The target is a tetratricopeptide repeat protein from an unclassified Micromonospora.

Target sequence: MAQDRERILGADHTASLNARRNLGLALAIRGQHNRARSVLTDVLADYIRVLGAAHPYTASAQSSLDRLPSLHEFTW

Starting minibinder sequence: MSEAIVKLAKKLAKKAIRKHSDILDEFIEALANSENPEEVQEEFTEEFFEKIWSELEVALEENGFSPDDIEKIRPRVRRFVAFILDLFLEN

Folding the sequences together gives this model.
């Protein structure tokens, strides 16, 4: 789904960035933590380049990356 | 409540979430098509939790935990599912 949307929408696009962010999160939930971090780090750089560091979507992507350790530290 | 049931419930919940990750794909699709993501998250939290809990409850019983202890951990498992889905919301 995320890769199909990226191919369809091309390089122009917050939708493509958002799909990559969701792919990274899904990888983390599936237990692929190193790959998830790599994907989210790469897409954050692209958010910054395309939208700027202050853009709300860039802030959301940064938040996603920062929250990955909380999967292990969630208070039960 | 003992640390033993918490540790096991956490392990089992993570395993069950990965097993049923097709629901996660449906959730992501629903978010993309909705103007009310918090409502979508609430609906999918219920669906995802019920599926996971049906498996966890059995496993916890098989590991010898009492019905009372199992009922005490139930809302924490729901809170964990909600936390997982919240990661996908923009904020």
């Amino acid at each position: 789904m995320a890769q199909d949307r990226e191919r369809i929408l091309g390089a122009d696009h917050t939708a493509s960035l958002n799909a990559r962010r969701n792919l990274g999160l899904a990888l983390a939930i599936r237990g692929q933590h190193n790959r998830a971090r790599s994907v989210l780090t790469d897409v954050l750089a692209d958010y910054i380049r395309v939208l700027g560091a202050a853009h709300p979507y860039t802030a959301s992507a940064q938040s996603s990356l920062d929250r990955l350790p909380s999967l292990h530290e969630f208070t039960w | 409540m003992s640390e033993a049931i918490v540790k096991l419930a956490k392990k089992l919940a993570k395993k069950a979430i990965r097993k049923h990750s097709d629901i996660l794909d449906e959730f992501i699709e629903a978010l993309a098509n909705s103007e009310n993501p918090e409502e979508v998250q609430e609906e999918f939290t219920e669906e995802f939790f019920e599926k996971i809990w049906s498996e966890l409850e059995v496993a916890l019983e098989e590991n010898g935990f009492s019905p009372d202890d199992i009922e005490k951990i139930r809302p924490r498992v729901r809170r964990f599912v909600a936390f997982i889905l919240d990661l996908f919301l923009e904020n």

All structures and binding effects described here are computed predictions, not experimental measurements.

Is the binder change Phe65Arg a help, a hindrance, or neither for binding the target?

Prediction: A help. Neither side chain makes lasting contact with the target from this loop position, so the contacts do not explain the gain. Phe65Arg is carried forward into the baseline, the best design so far.

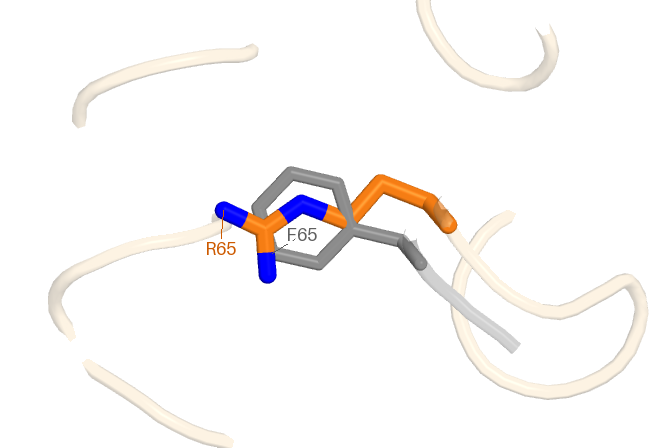
Phe65Arg, with the old side chain gray and the new one orange; target residues, blue in the close-ups, are too distant to appear here. In every panel, a dashed line is a polar contact in that particular model; some don't hold up in repeat predictions, and the text doesn't count them.

How does Ser21Asn alter the interaction between binder and target?

Prediction: The interaction is diminished. In the binder's first helix, both residues rest against target Arg30 and hydrogen-bond to it, but asparagine loses serine's additional backbone hydrogen bond. The longer polar group may fit less well while offering nothing new. Ser21 stays.

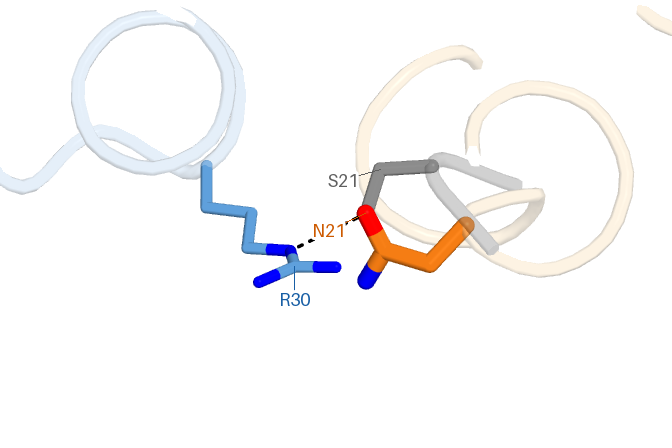
Ser21Asn beside target Arg30.

Which better describes the Lys14Asn variant: a stronger binder than the baseline, or a weaker one?

Prediction: Neither; it is expected to bind about equally. Lys14, in the first helix, only grazes target Leu71 and His72, so little seems lost when asparagine falls out of contact. The change is not kept.

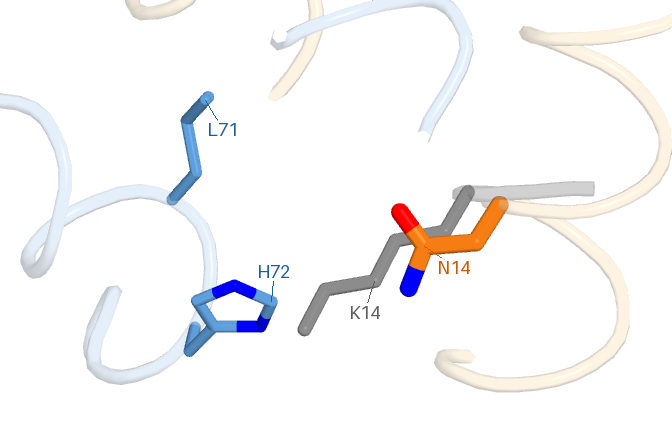
Lys14Asn with target Leu71 and His72.

What is your verdict on Phe83Pro: a help, a hindrance, or neither?

Prediction: A major hindrance. From the binder's third helix, the ring lies against target Ser70, Leu71 and Phe74, and proline holds none of these contacts. Despite some new packing elsewhere, the salt bridge from binder Asp86 to target Arg67 also goes, as do some contacts with target Trp76. Both the missing ring and proline's tendency to disrupt helices probably contribute. Phe83 stays.

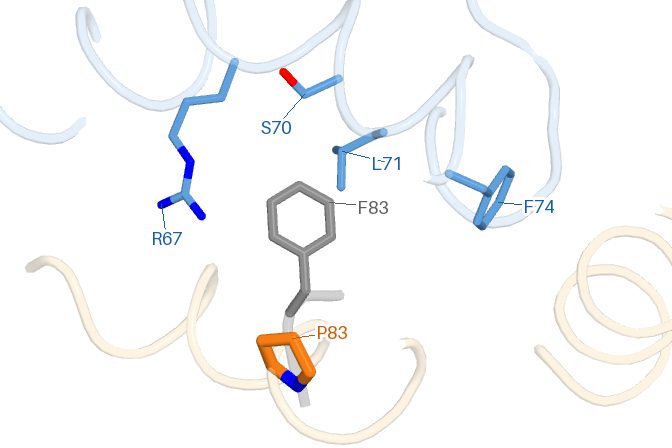
Phe83Pro with target Arg67, Ser70, Leu71 and Phe74.

What does Lys10Gln do to the interaction with the target?

Prediction: It leaves the interaction essentially unaltered. Either side chain leans on target Trp76 from the first helix, suggesting that this contact does not need a positive charge. The baseline keeps lysine.

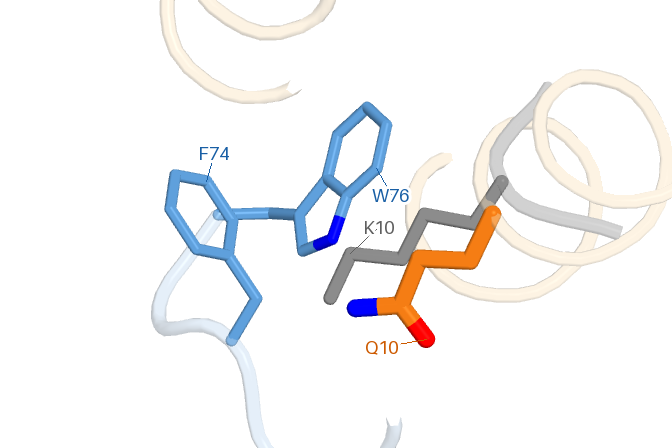
Lys10Gln with target Phe74 and Trp76.

Is the Leu89Tyr variant a stronger binder than the baseline, or a weaker one?

Prediction: A much weaker one. Both residues merely brush target Arg21 from the loop after the third helix, so local contacts do not explain the drop. Elsewhere, binder Ser21 loses its backbone hydrogen bond to target Arg30 and binder Leu87 leaves target Leu71, hinting at an indirect effect. Leu89 stays.

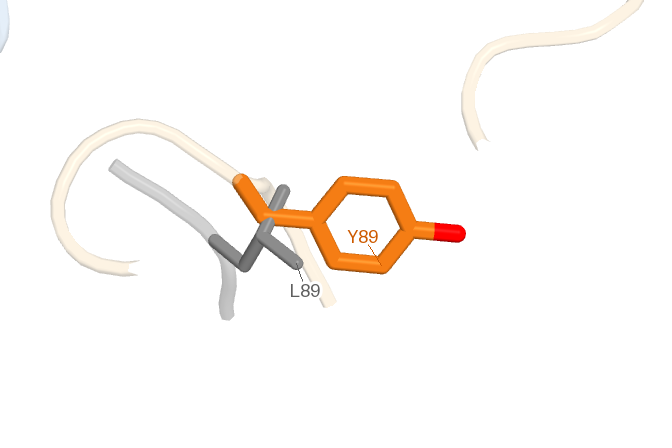
Leu89Tyr, with no target residue near enough to be drawn.

Would you call Val6Ile a help, a hindrance, or neither?

Prediction: Neither, really. Both branched, nonpolar side chains meet target Trp76 from the first helix, and the extra carbon apparently adds little. Valine is retained.

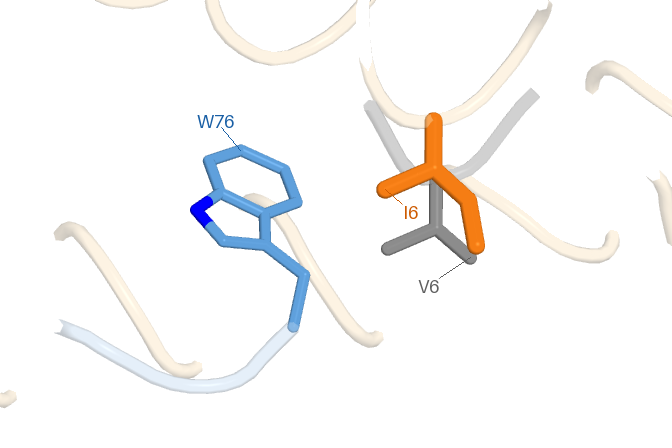
Val6Ile beside target Trp76.

How does Ala13Asp affect the interaction?

Prediction: It leaves the interaction about the same. This first-helix position trades packing against target Trp76 for a hydrogen bond to it. Binder Ala9 and Lys10 gain contacts with that tryptophan, while binder Val6 loses its packing there and Arg76 its hydrogen bond. These and other exchanges plausibly cancel out. Ala13 stays.

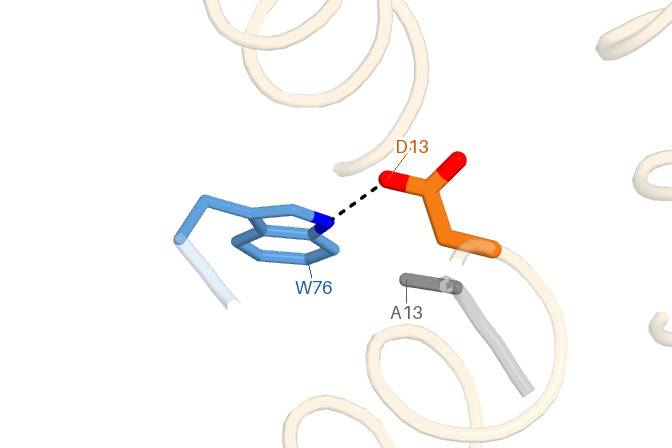
Ala13Asp beside target Trp76.

Does the Lys14Leu variant bind more strongly than the baseline, or more weakly?

Prediction: More weakly. Leucine gives up the glancing contacts with target Leu71 and His72, but so does asparagine, without penalty. The cost may instead arise elsewhere: binder Ser21 loses its backbone hydrogen bond to target Arg30 and binder Leu87 parts from target Leu71, although binder Arg18 gains a hydrogen bond to the backbone of target Ile29. Lys14 stays.

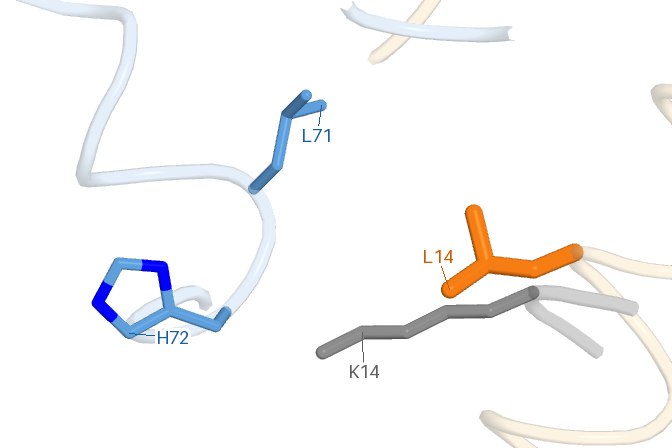
Lys14Leu with target Leu71 and His72.

Is Ile28Asn a help, a hindrance, or neither?

Prediction: A severe hindrance. Ile28, in the first helix, sits against target Asn22. With asparagine, the binder cannot be placed reliably on the target, so its new contacts are unknown. Losing nonpolar bulk may undermine the interface or the binder's own fold. The change is discarded.

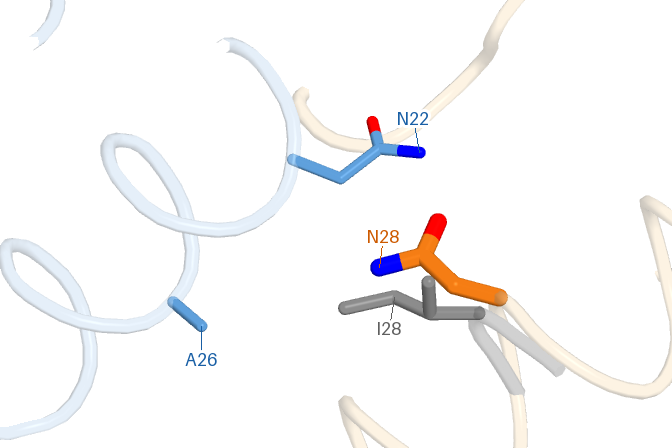
Ile28Asn with target Asn22 and Ala26, the variant superimposed on the earlier design's pose.

In what way does Arg76Leu alter the interaction?

Prediction: Hardly at all. Leucine preserves this third-helix position's packing against target Trp76 but loses the hydrogen bond to its backbone. A new hydrogen bond from binder Lys10 to the backbone of target Phe74 may compensate. The baseline keeps arginine.

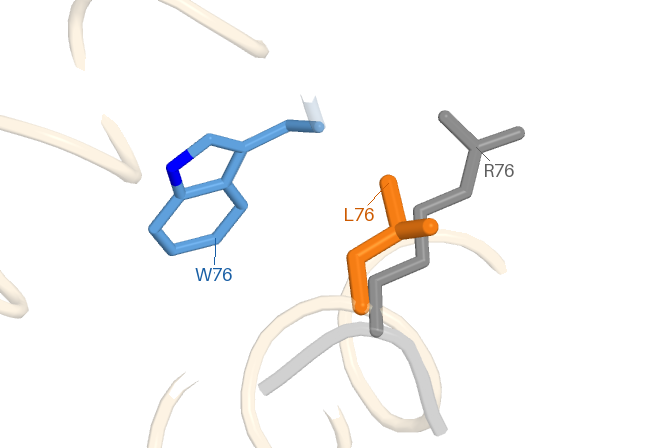
Binder change Arg76Leu beside target Trp76.

Which better describes the Phe88Trp variant: stronger than the baseline, or weaker?

Prediction: Far weaker. At the end of the third helix, Phe88 nestles against target Asn22, Leu25 and Ile29 and makes a backbone hydrogen bond to target Arg21. Tryptophan yields no trustworthy bound arrangement, perhaps because its double ring is too large for the site. Phe88 stays.

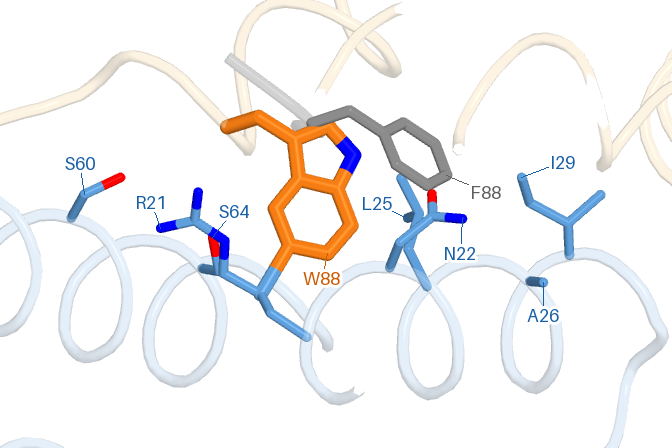
Phe88Trp among target Arg21, Asn22, Leu25, Ala26, Ile29, Ser60 and Ser64.

What is your verdict on Phe88Met: a help, a hindrance, or neither?

Prediction: A large hindrance. The binder shifts, with methionine touching target Arg21 and Leu25 and forming a backbone hydrogen bond to target Ser60. Binder Lys14 and Arg18 find new contacts, but Ser21 lets go of target Arg30. A flexible chain seems a poor substitute for the flat ring, and the change is dropped.

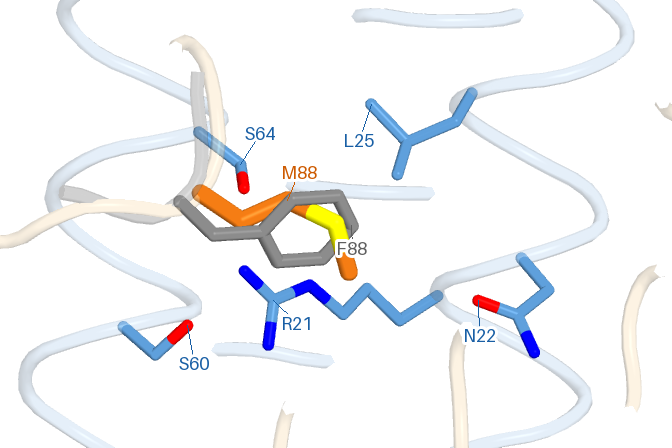
Phe88Met with target Arg21, Asn22, Leu25, Ser60 and Ser64, the old binder superimposed on the new pose.

How does Phe88Leu alter the interaction?

Prediction: The interaction is greatly diminished. The binder shifts again, and leucine makes a backbone hydrogen bond to target Ser60 but retains none of the ring's packing. Together with tryptophan and methionine, this suggests that the site needs phenylalanine's size and shape as well as its hydrophobicity. Phe88 remains.

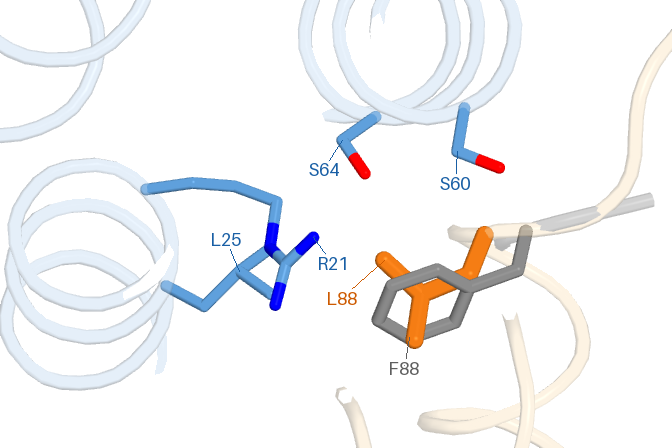
Phe88Leu with target Arg21, Leu25, Ser60 and Ser64, the old binder superimposed on the new pose.

Is the Glu90Leu variant a stronger binder than the baseline, or a weaker one?

Prediction: A stronger binder. In the binder's terminal loop, glutamate touches target Ser60, whereas leucine lies against target Asn18, Arg21 and Tyr57. A nonpolar side chain probably suits the tyrosine ring and the arginine's carbon stem, and it is easier to withdraw from water than a carboxylate. Glu90Leu joins Phe65Arg in the baseline.

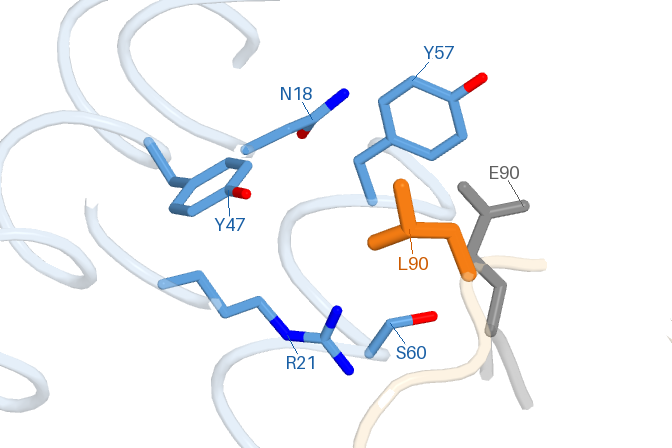
Glu90Leu with target Asn18, Arg21, Tyr47, Tyr57 and Ser60.

Would you call Ser21Leu a help, a hindrance, or neither?

Prediction: A help. The position gives up its hydrogen bond and packing with target Arg30, and the binder shifts so that leucine settles against target Asn22, Leu25 and Ala26. Binder Lys14 and Arg18 now meet target Ile29, while some contacts from binder Val6, Lys14 and Leu24 lapse. Unlike asparagine, leucine can cover this largely nonpolar patch with a matching surface, which plausibly outweighs the losses. Ser21Leu enters the baseline.

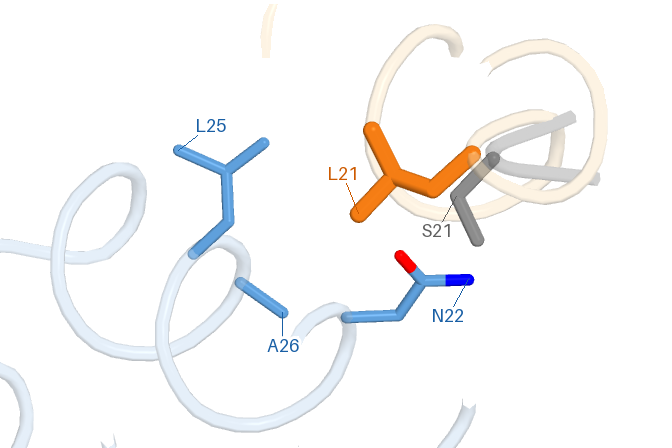
Ser21Leu with target Asn22, Leu25 and Ala26, the old binder superimposed on the new pose.

What does Arg18Glu do to the interaction?

Prediction: It leaves the interaction much as it is. In the first helix, Arg18 touches target Ala26, Ile29 and Arg30, bringing two positive charges close together. Glutamate forms a salt bridge with that Arg30 but loses the Ile29 contact, so better charge pairing may be offset by poorer packing. The change is not kept.

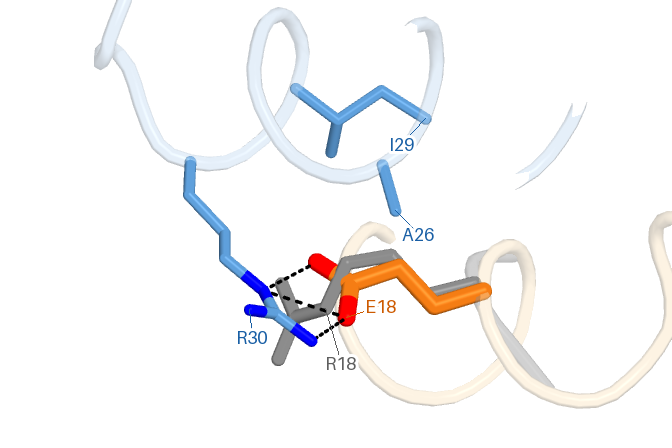
Arg18Glu with target Ala26, Ile29 and Arg30.

The best design overall combines Phe65Arg, Glu90Leu and Ser21Leu. It is predicted to bind far better than the starting design, and its interface is modelled with confidence.

Final sequence: MSEAIVKLAKKLAKKAIRKHLDILDEFIEALANSENPEEVQEEFTEEFFEKIWSELEVALEENGRSPDDIEKIRPRVRRFVAFILDLFLLN

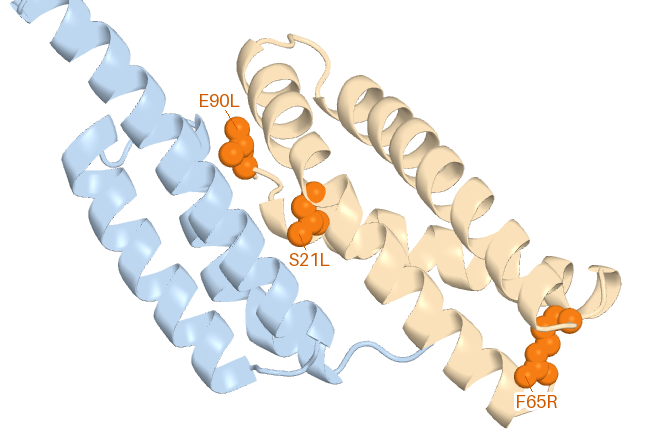
The final complex, with the target pale blue, the binder pale orange and side chains that differ from the start as orange spheres.

The predictions favor a binder with two phenylalanines on its third helix: Phe83 against target Ser70, Leu71 and Phe74, and Phe88, in the final pose, against target Arg21, Leu25, Ser60 and Ser64. They also favor leucine at binder position 21, covering target Asn22, Leu25 and Ala26, and at position 90, which ends up beside target Ala59 and Ser60. Nonpolar binder Ile28, finally against target Pro56, Tyr57 and Ser60, is worth keeping, as is binder Arg65, though its benefit is unexplained.

Binder positions 6, 10, 13 and 76, around target Trp76, tolerate the changes tried without gaining from them, as does position 18 despite an added salt bridge. The predictions argue against replacing Phe88, and against proline at binder position 83, asparagine at 21 or 28, leucine at 14 and tyrosine at 89.